# Side-chain swaps in a nanobody against ribosomal protein bL21

The target was large ribosomal subunit protein bL21 from Holospora.

Target sequence: MYTVLKTGGKQYRVEQGRFLDVERLPCSVGDVLNLDGWSIQLEGAVLPAKILAVSLGEIKSKKVLIFKKKRRHNYRRKRGHRQVLTRVRIESIEI

Starting nanobody, numbered sequentially rather than by an antibody scheme: QVQLQESGGGLVQAGGSLRLSCAASGSISSGSYMTWYRQAPGKQREWVATMFVNGRMEYASSVEGRFTLSRDNAKNTVYLQMNSLKPEDTAVYYCNLVDYYGEYWGQGTQVTVSS

Predicted complex (target, then binder):
Amino acid sequence: MYTVLKTGGKQYRVEQGRFLDVERLPCSVGDVLNLDGWSIQLEGAVLPAKILAVSLGEIKSKKVLIFKKKRRHNYRRKRGHRQVLTRVRIESIEI
Amino acid sequence: QVQLQESGGGLVQAGGSLRLSCAASGSISSGSYMTWYRQAPGKQREWVATMFVNGRMEYASSVEGRFTLSRDNAKNTVYLQMNSLKPEDTAVYYCNLVDYYGEYWGQGTQVTVSS
């Protein structure tokens, strides 16, 4: 049996007590998150799951430098780009 | 580092009440929060209730209406008032504190509810 969390257009395998970084959510540190997901049972049944999580804050992913992409001359610049993620802790999963 | 001390467990008759305490000490961050879990013999650890940073409280459906959280911020202590206890509530109750970097666990306190 395992649980899948769907948020930000992505899916994550989760379990009670897990820490994970998900696509940025509109939340503040300490906010309670009621997230949607599904539990896949051992016999193959798929049941909706109620996922209770807590936002622990934002984290910036590893810097991705965008160099020399096929841009026209008037866009010649180097930029640091970091994807912002929300660090969450899964408190409970109820079916 | 954070240390957690649970207390208040014991033996009680069905229908009775107990009050658990979890005192946190050490380097406690402002974004941390505290949760009660329980584990009966041969079963998976079960979420019971969480006291969030802002004072919001959430309960497992199996205990809602019977268990009540409270806290004393000056003592960094969270309490779990357990009323209308049932034999099914028999478990070791664990206190958990979560912050950005990870989690801390207490040693657990035994709660036994006899019929």
């Amino acid at each position: 049996m395992y649980t899948v969390l769907k948020t930000g257009g992505k899916q994550y395998r989760v379990e009670q007590g897990r820490f994970l970084d998900v696509e940025r959510l509109p939340c503040s540190v300490g906010d309670v998150l009621n997230l949607d997901g599904w539990s896949i049972q051992l016999e193959g049944a798929v049941l909706p799951a109620k996922i209770l999580a807590v936002s622990l804050g934002e984290i910036k992913s590893k810097k991705v430098l965008i160099f020399k992409k096929k841009r026209r001359h008037n866009y010649r610049r180097k930029r640091g780009h970091r994807q912002v993620l929300t660090r969450v802790r899964i408190e409970s999963i109820e079916i | 580092q954070v240390q957690l001390q649970e207390s208040g467990g014991g033996l009680v008759q069905a229908g009775g009440s107990l009050r658990l305490s979890c005192a946190a000490s050490g380097s406690i961050s402002s974004g941390s929060y505290m949760t009660w879990y329980r584990q009966a013999p041969g079963k998976q650890r079960e979420w019971v209730a969480t006291m969030f940073v802002n004072g919001r409280m959430e309960y497992a459906s199996s205990v809602e209406g019977r268990f009540t959280l409270s806290r004393d911020n000056a003592k960094n202590t969270v309490y779990l008032q357990m009323n209308s206890l049932k034999p099914e509530d028999t478990a070791v109750y664990y206190c958990n504190l979560v912050d950005y970097y990870g989690e801390y666990w207490g040693q657990g306190t035994q709660v036994t509810v006899s019929s």

Every structure and effect reported here was predicted by computation, not measured.

## Round 1: D99S+Y100R+G102A

Predicted binding by the D99S+Y100R+G102A variant surpassed that of the starting design. In CDR3, Tyr100 had rested against target Leu56 and Arg87. Arg100 instead hydrogen-bonded to the backbone of target Glu58, while its own backbone bonded to target Arg87. Binder Tyr101 gained contact with target Ile59, and binder Glu58 eased away from target Leu52.

Positions 99 and 102 only grazed the target before and after, making arginine the likeliest contributor, though it was not tested alone. All three swaps were kept.

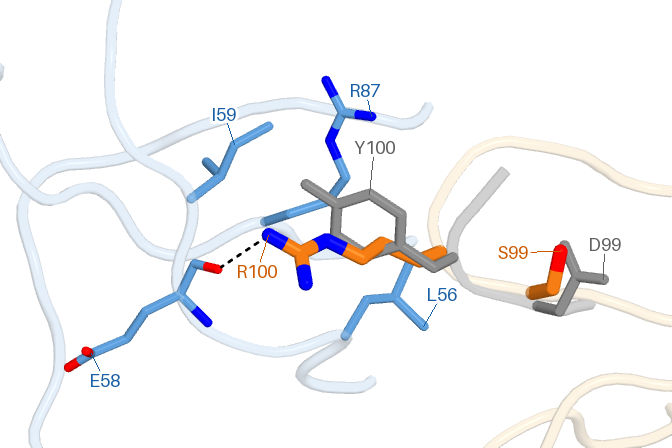
Y100R and D99S near target Leu56, Glu58, Ile59 and Arg87, with old side chains gray, new ones orange and target residues blue. These views use one predicted model apiece and draw its polar contacts as dashes; the discussion ignores those that don't recur across predictions.

## Round 2: E58M+R100W

The computed verdict on E58M+R100W was reduced binding, and the pair was dropped. The model could not place this variant reliably. Binder Glu58 had made little contact, so losing the hydrogen bond from Arg100 to the target backbone was a plausible cause.

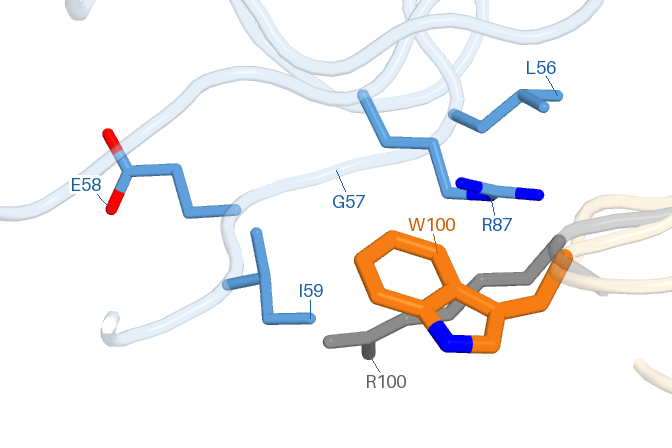
R100W beside target Leu56, Glu58 and Arg87.

## Round 3: T35R+V98Y

T35R+V98Y sharply weakened predicted affinity and was discarded. Binder Thr35 had hydrogen-bonded to target Glu91, and Val98 had nestled against target Phe19 and Arg89. No dependable complex emerged, but two much larger side chains may have crowded these sites.

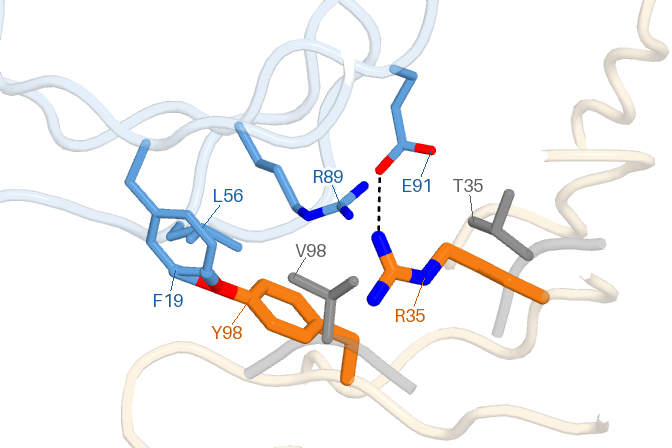
V98Y and T35R with target Phe19, Leu56, Arg89 and Glu91.

## Round 4: F52N+V98R

Per the model, F52N+V98R probably lowered affinity a great deal, and it was set aside. Its docking was uncertain. Asparagine removed the ring that had covered target Val32 and Val54, while arginine at 98 would have brought a positive charge close to target Arg89. Either could have hurt.

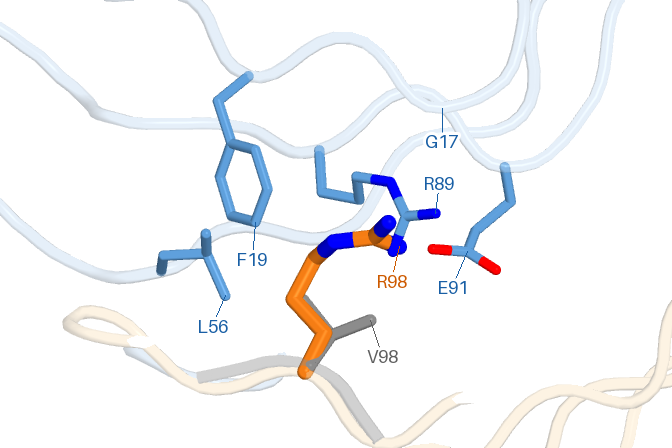
V98R laid onto the earlier pose, near target Phe19, Arg89 and Glu91.

## Round 5: Y33P+A102Y

What Y33P+A102Y did, basically, was cut predicted binding severely, leaving no trustworthy pose. Binder Tyr33 had touched target Val54 and hydrogen-bonded to target Glu91. Proline cannot donate that bond and might have distorted CDR1, though the added bulk at 102 could also have mattered. Neither swap stayed.

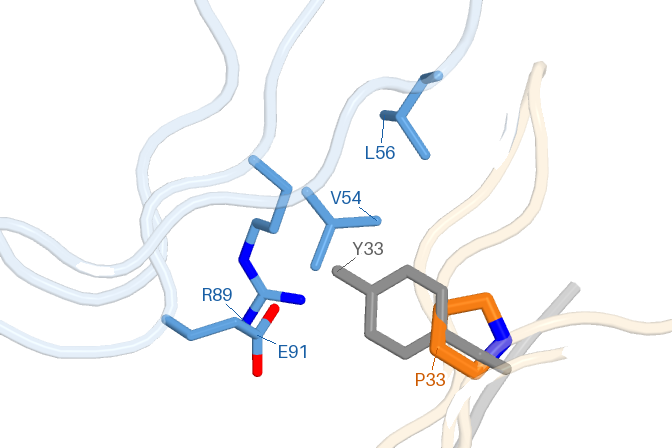
Y33P laid onto the earlier pose, near target Val54, Leu56, Arg89 and Glu91.

## Round 6: F52K+R100E+Y101Q

As a variant of the best design so far, F52K+R100E+Y101Q was a far weaker predicted binder and was rejected. With its placement unresolved, three causes were plausible: lysine put a charge by two target valines, glutamate reversed the charge near target Glu58, and glutamine replaced a ring that had leaned on target Ile59 and Arg87.

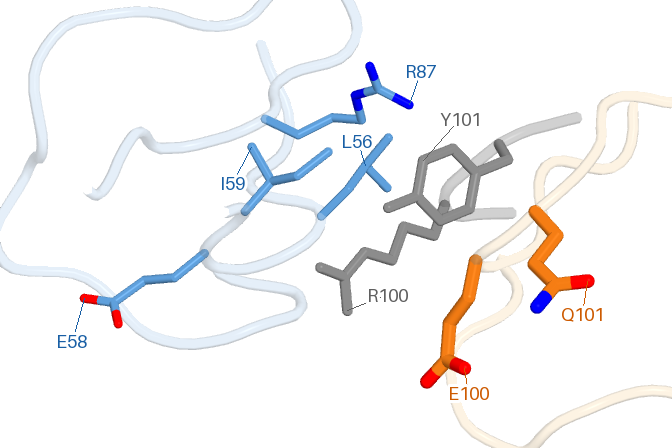
R100E and Y101Q laid onto the earlier pose, near target Glu58, Ile59 and Arg87.

## Round 7: T50A+F52L+V98P

Modelled binding by T50A+F52L+V98P trailed far behind that of the best design so far, and the set was dropped. Alanine removed a hydroxyl that had bonded to target Glu91, leucine trimmed a hydrophobic contact, and proline may have bent CDR3 beside target Phe19 and Arg89. No reliable structure distinguished these effects.

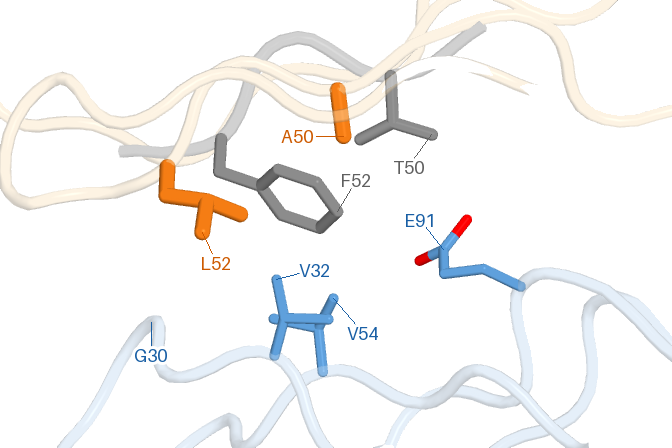
F52L and T50A with target Gly30, Val32, Val54 and Glu91.

## Round 8: Y33K+T50V+V98P

The prediction for Y33K+T50V+V98P was greatly reduced binding, with no settled pose, so it was discarded. Binder Tyr33 and Thr50 both lost their hydroxyl groups, each a partner of target Glu91. Lysine could in principle have paired with that glutamate, but it did not rescue a combination that again put proline at 98.

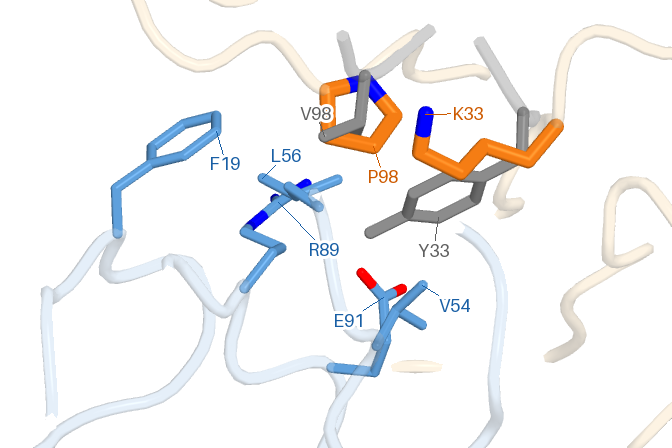
Y33K and V98P laid onto the earlier pose, near target Phe19, Val54, Arg89 and Glu91.

## Round 9: Y33F+R56F+E103M

Y33F+R56F+E103M weakened computed affinity drastically and was not kept. Phenylalanine at 33 lacked the hydroxyl for target Glu91, and methionine could not replace the salt bridge from binder Glu103 to target Arg89. Those polar losses were reasonable suspects, although the pose was uncertain and Arg56, which had touched target Val32, changed too.

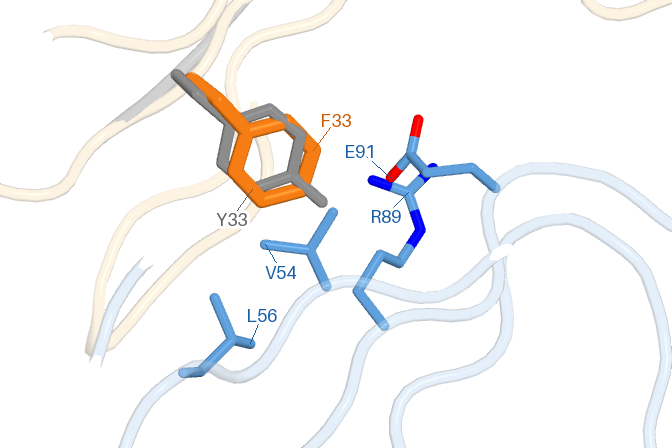
Y33F laid onto the earlier pose, near target Val54, Arg89 and Glu91.

## Round 10: N96W

According to the model, N96W probably lowered affinity steeply, and it was rejected. Binder Asn96 had hydrogen-bonded to target Arg89. The variant had no convincing placement, perhaps because tryptophan is much larger and lacks asparagine's accepting oxygen.

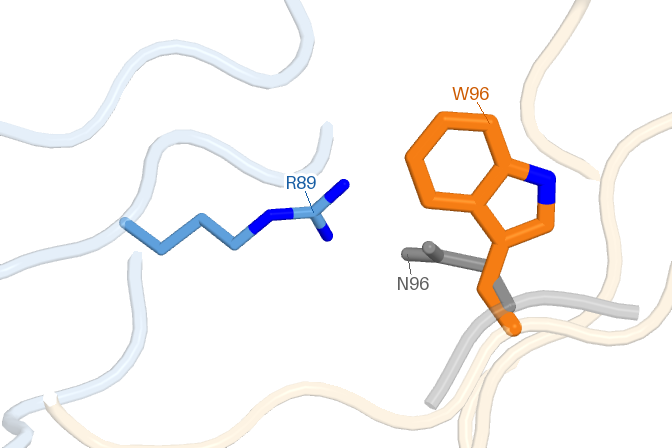
N96W beside target Arg89.

## Round 11: F52L

What F52L did was boost predicted binding, and it was carried forward. Leucine sat against target Val32 and Val54 just as phenylalanine had. Binder Glu58 gained contact with target Val32, while hydrogen bonds from binder Thr50 to target Glu91 and from the binder's Trp47 backbone to target Gln16 disappeared.

These contacts did not clearly explain the gain, though a smaller hydrophobic group may have fitted the valines better. The result suggested that round 7 had suffered from its other swaps.

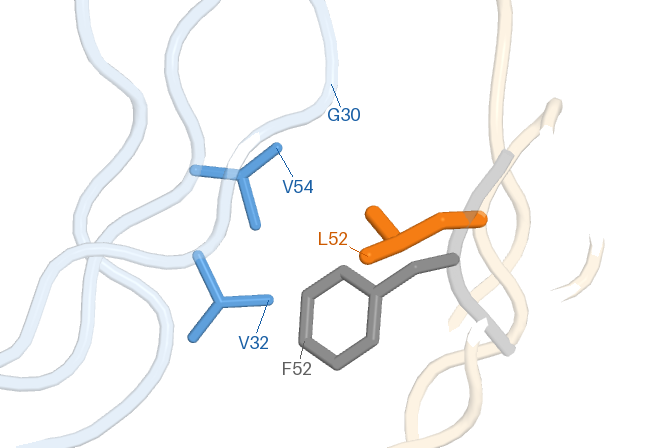
F52L with target Gly30, Val32 and Val54.

## Round 12: Y33D

Y33D made the best design so far a much weaker predicted binder, with no reliable pose, and was dropped. This swap isolated binder position 33. Aspartate presumably gave up the ring's contact with target Val54 and presented a negative charge to target Glu91 in place of a hydrogen-bond donor.

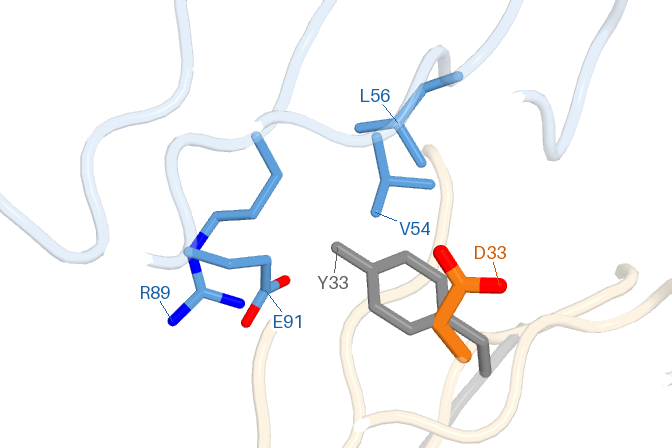
Y33D laid onto the earlier pose, near target Val54, Arg89 and Glu91.

## Round 13: E58S+R100L+E103D

Predicted binding by E58S+R100L+E103D resembled that of the best design so far, which stayed in place. Leu100 exchanged arginine's hydrogen bonds to the backbone of target Leu56 and Glu58 for packing against target Leu56 and Arg87, and kept its own backbone bond to the latter. Asp103 preserved the salt bridge to target Arg89, while Ser58 scarcely reached target Val32. Gains and losses may have cancelled.

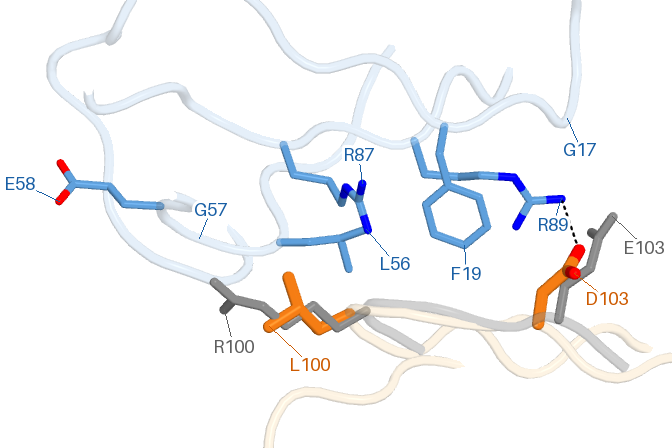
R100L and E103D with target Phe19, Leu56, Glu58, Arg87 and Arg89.

## Round 14: N96W

The modelled verdict on N96W, now alongside binder Leu52, was reduced binding, so it was dropped again. This time the contacts could be read: Trp96 merely brushed target Arg89, with no hydrogen bond, and binder Tyr37 lost its bond to the backbone of target Glu91. The large ring apparently disturbed a neighbouring contact as well as its own.

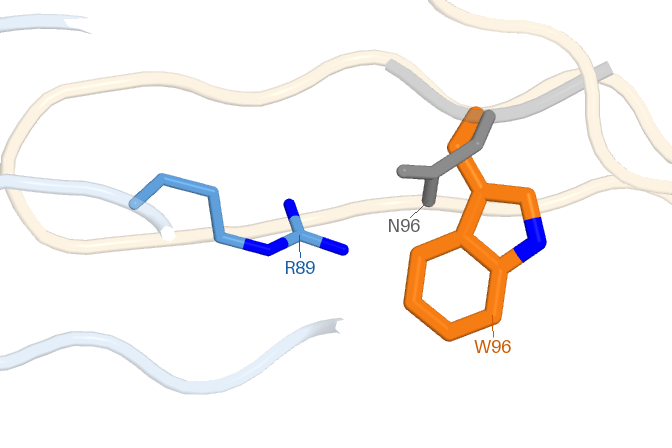
N96W next to target Arg89.

## Round 15: R100E

R100E greatly weakened expected affinity and was discarded. The complex could not be placed with confidence. Glutamate's side chain cannot donate arginine's hydrogen bonds to the target backbone, offers less hydrophobic surface than leucine, and may have been repelled by target Glu58.

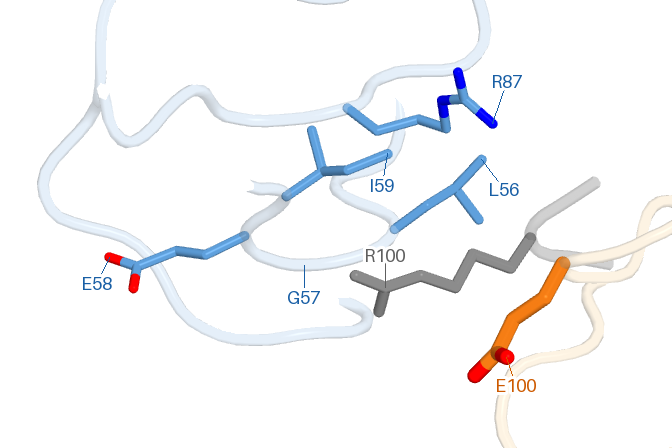
R100E laid onto the earlier pose, near target Leu56, Glu58 and Arg87.

## Round 16: I28V+V53P+E103D

Per the model, I28V+V53P+E103D probably boosted affinity, and all three swaps were kept. Binder Pro53 met target Gly30, whereas Val53 had made no lasting contact. The shorter Asp103 retained its contact with target Phe19 and its salt bridge to target Arg89, and now also packed against that arginine. Position 28 stayed off the interface, and binder Arg56 left target Val32. Proline's new contact may have helped, but no swap was isolated.

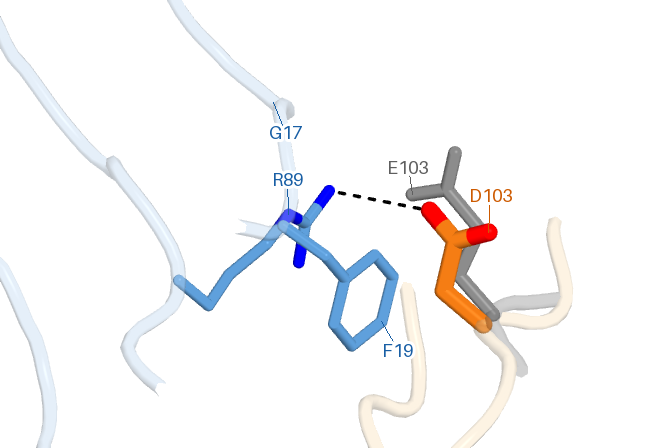
E103D with target Gly17, Phe19 and Arg89.

## Round 17: L52H+R100I+A102N

In essence, L52H+R100I+A102N reduced predicted binding heavily, and it was rejected. The nanobody docked differently. Binder His52 left target Val32 and Val54, Ile100 lay along target Leu56 to Glu58 without arginine's hydrogen bonds, and Asn102 took over the backbone bond to target Arg87. A polar histidine may have suited the valines poorly, though any of the swaps could have driven the shift.

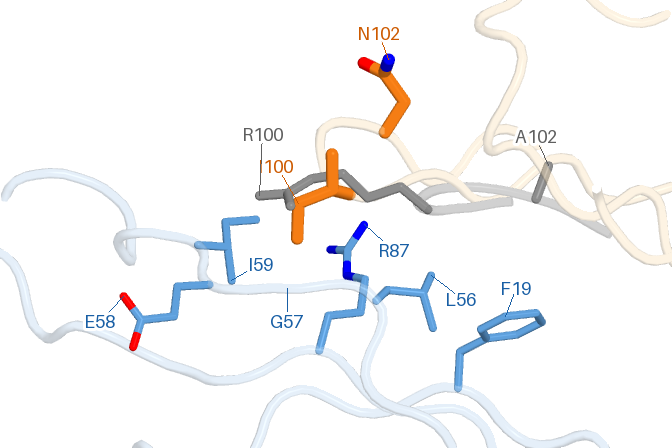
R100I and A102N with target Phe19, Leu56, Glu58 and Arg87.

## Round 18: M57T+E58I

As a variant of the best design so far, M57T+E58I was a stronger predicted binder and was kept. Binder position 57 made no stable contact either way. Ile58 touched target Val32 as glutamate had, plausibly giving it a better hydrophobic partner, though the swaps were not separated. Binder Val98 also gained contact with target Leu56, while Thr35 lost its packing against target Glu91.

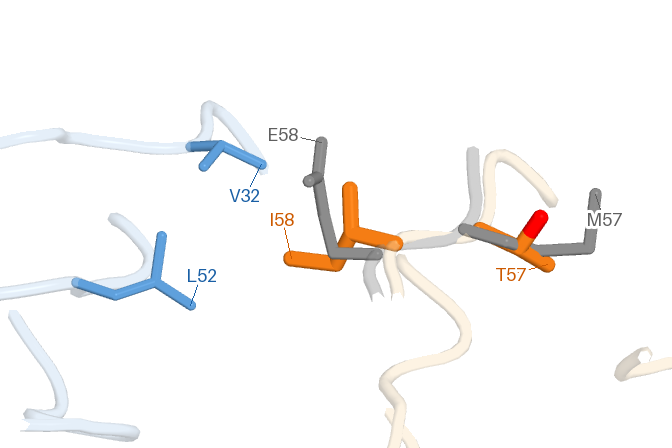
E58I and M57T with target Val32 and Leu52.

## The final design

The round 18 design was the best overall, with predicted binding far better than at the start. It carried I28V+F52L+V53P+M57T+E58I+D99S+Y100R+G102A+E103D.

Final sequence: QVQLQESGGGLVQAGGSLRLSCAASGSVSSGSYMTWYRQAPGKQREWVATMLPNGRTIYASSVEGRFTLSRDNAKNTVYLQMNSLKPEDTAVYYCNLVSRYADYWGQGTQVTVSS

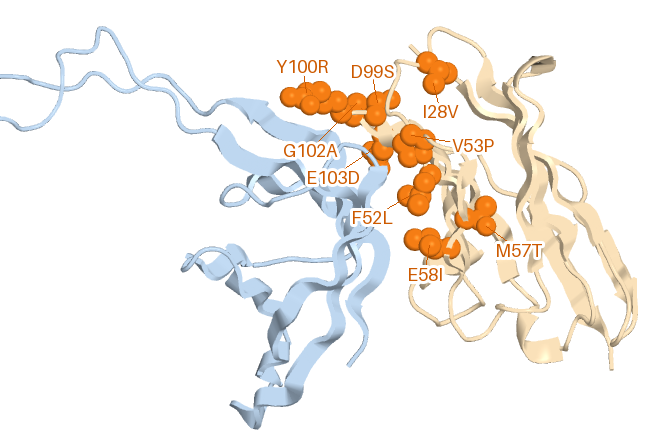
The whole final complex, with the target pale blue, the binder pale orange and side chains that differ from the start as orange spheres.

## What this target wants from a binder

The predictions favored polar partners for two charged residues on a target strand. Target Glu91 took hydrogen bonds from binder Tyr33, Thr35 and Tyr37, while target Arg89 paired with Asn96 and an acidic side chain at 103.

Around this centre, they favored modestly sized hydrophobic groups: binder Leu52 on target Val32 and Val54, Ile58 on target Val32, Pro53 on target Gly30, and Val98 on target Phe19 and Leu56. Binder position 100 suited arginine, which bonded to the target backbone, although leucine was tolerated in one combination. The nanobody's framework residues Tyr37, Arg45 and Trp47 all made contacts but were never varied.

The predictions argued most directly against an acid at binder position 33 or 100 and tryptophan at 96. On the weaker evidence of combined swaps, they also disfavored polar or charged residues at 52, bulky residues or proline at 98, and loss of the negative charge at 103.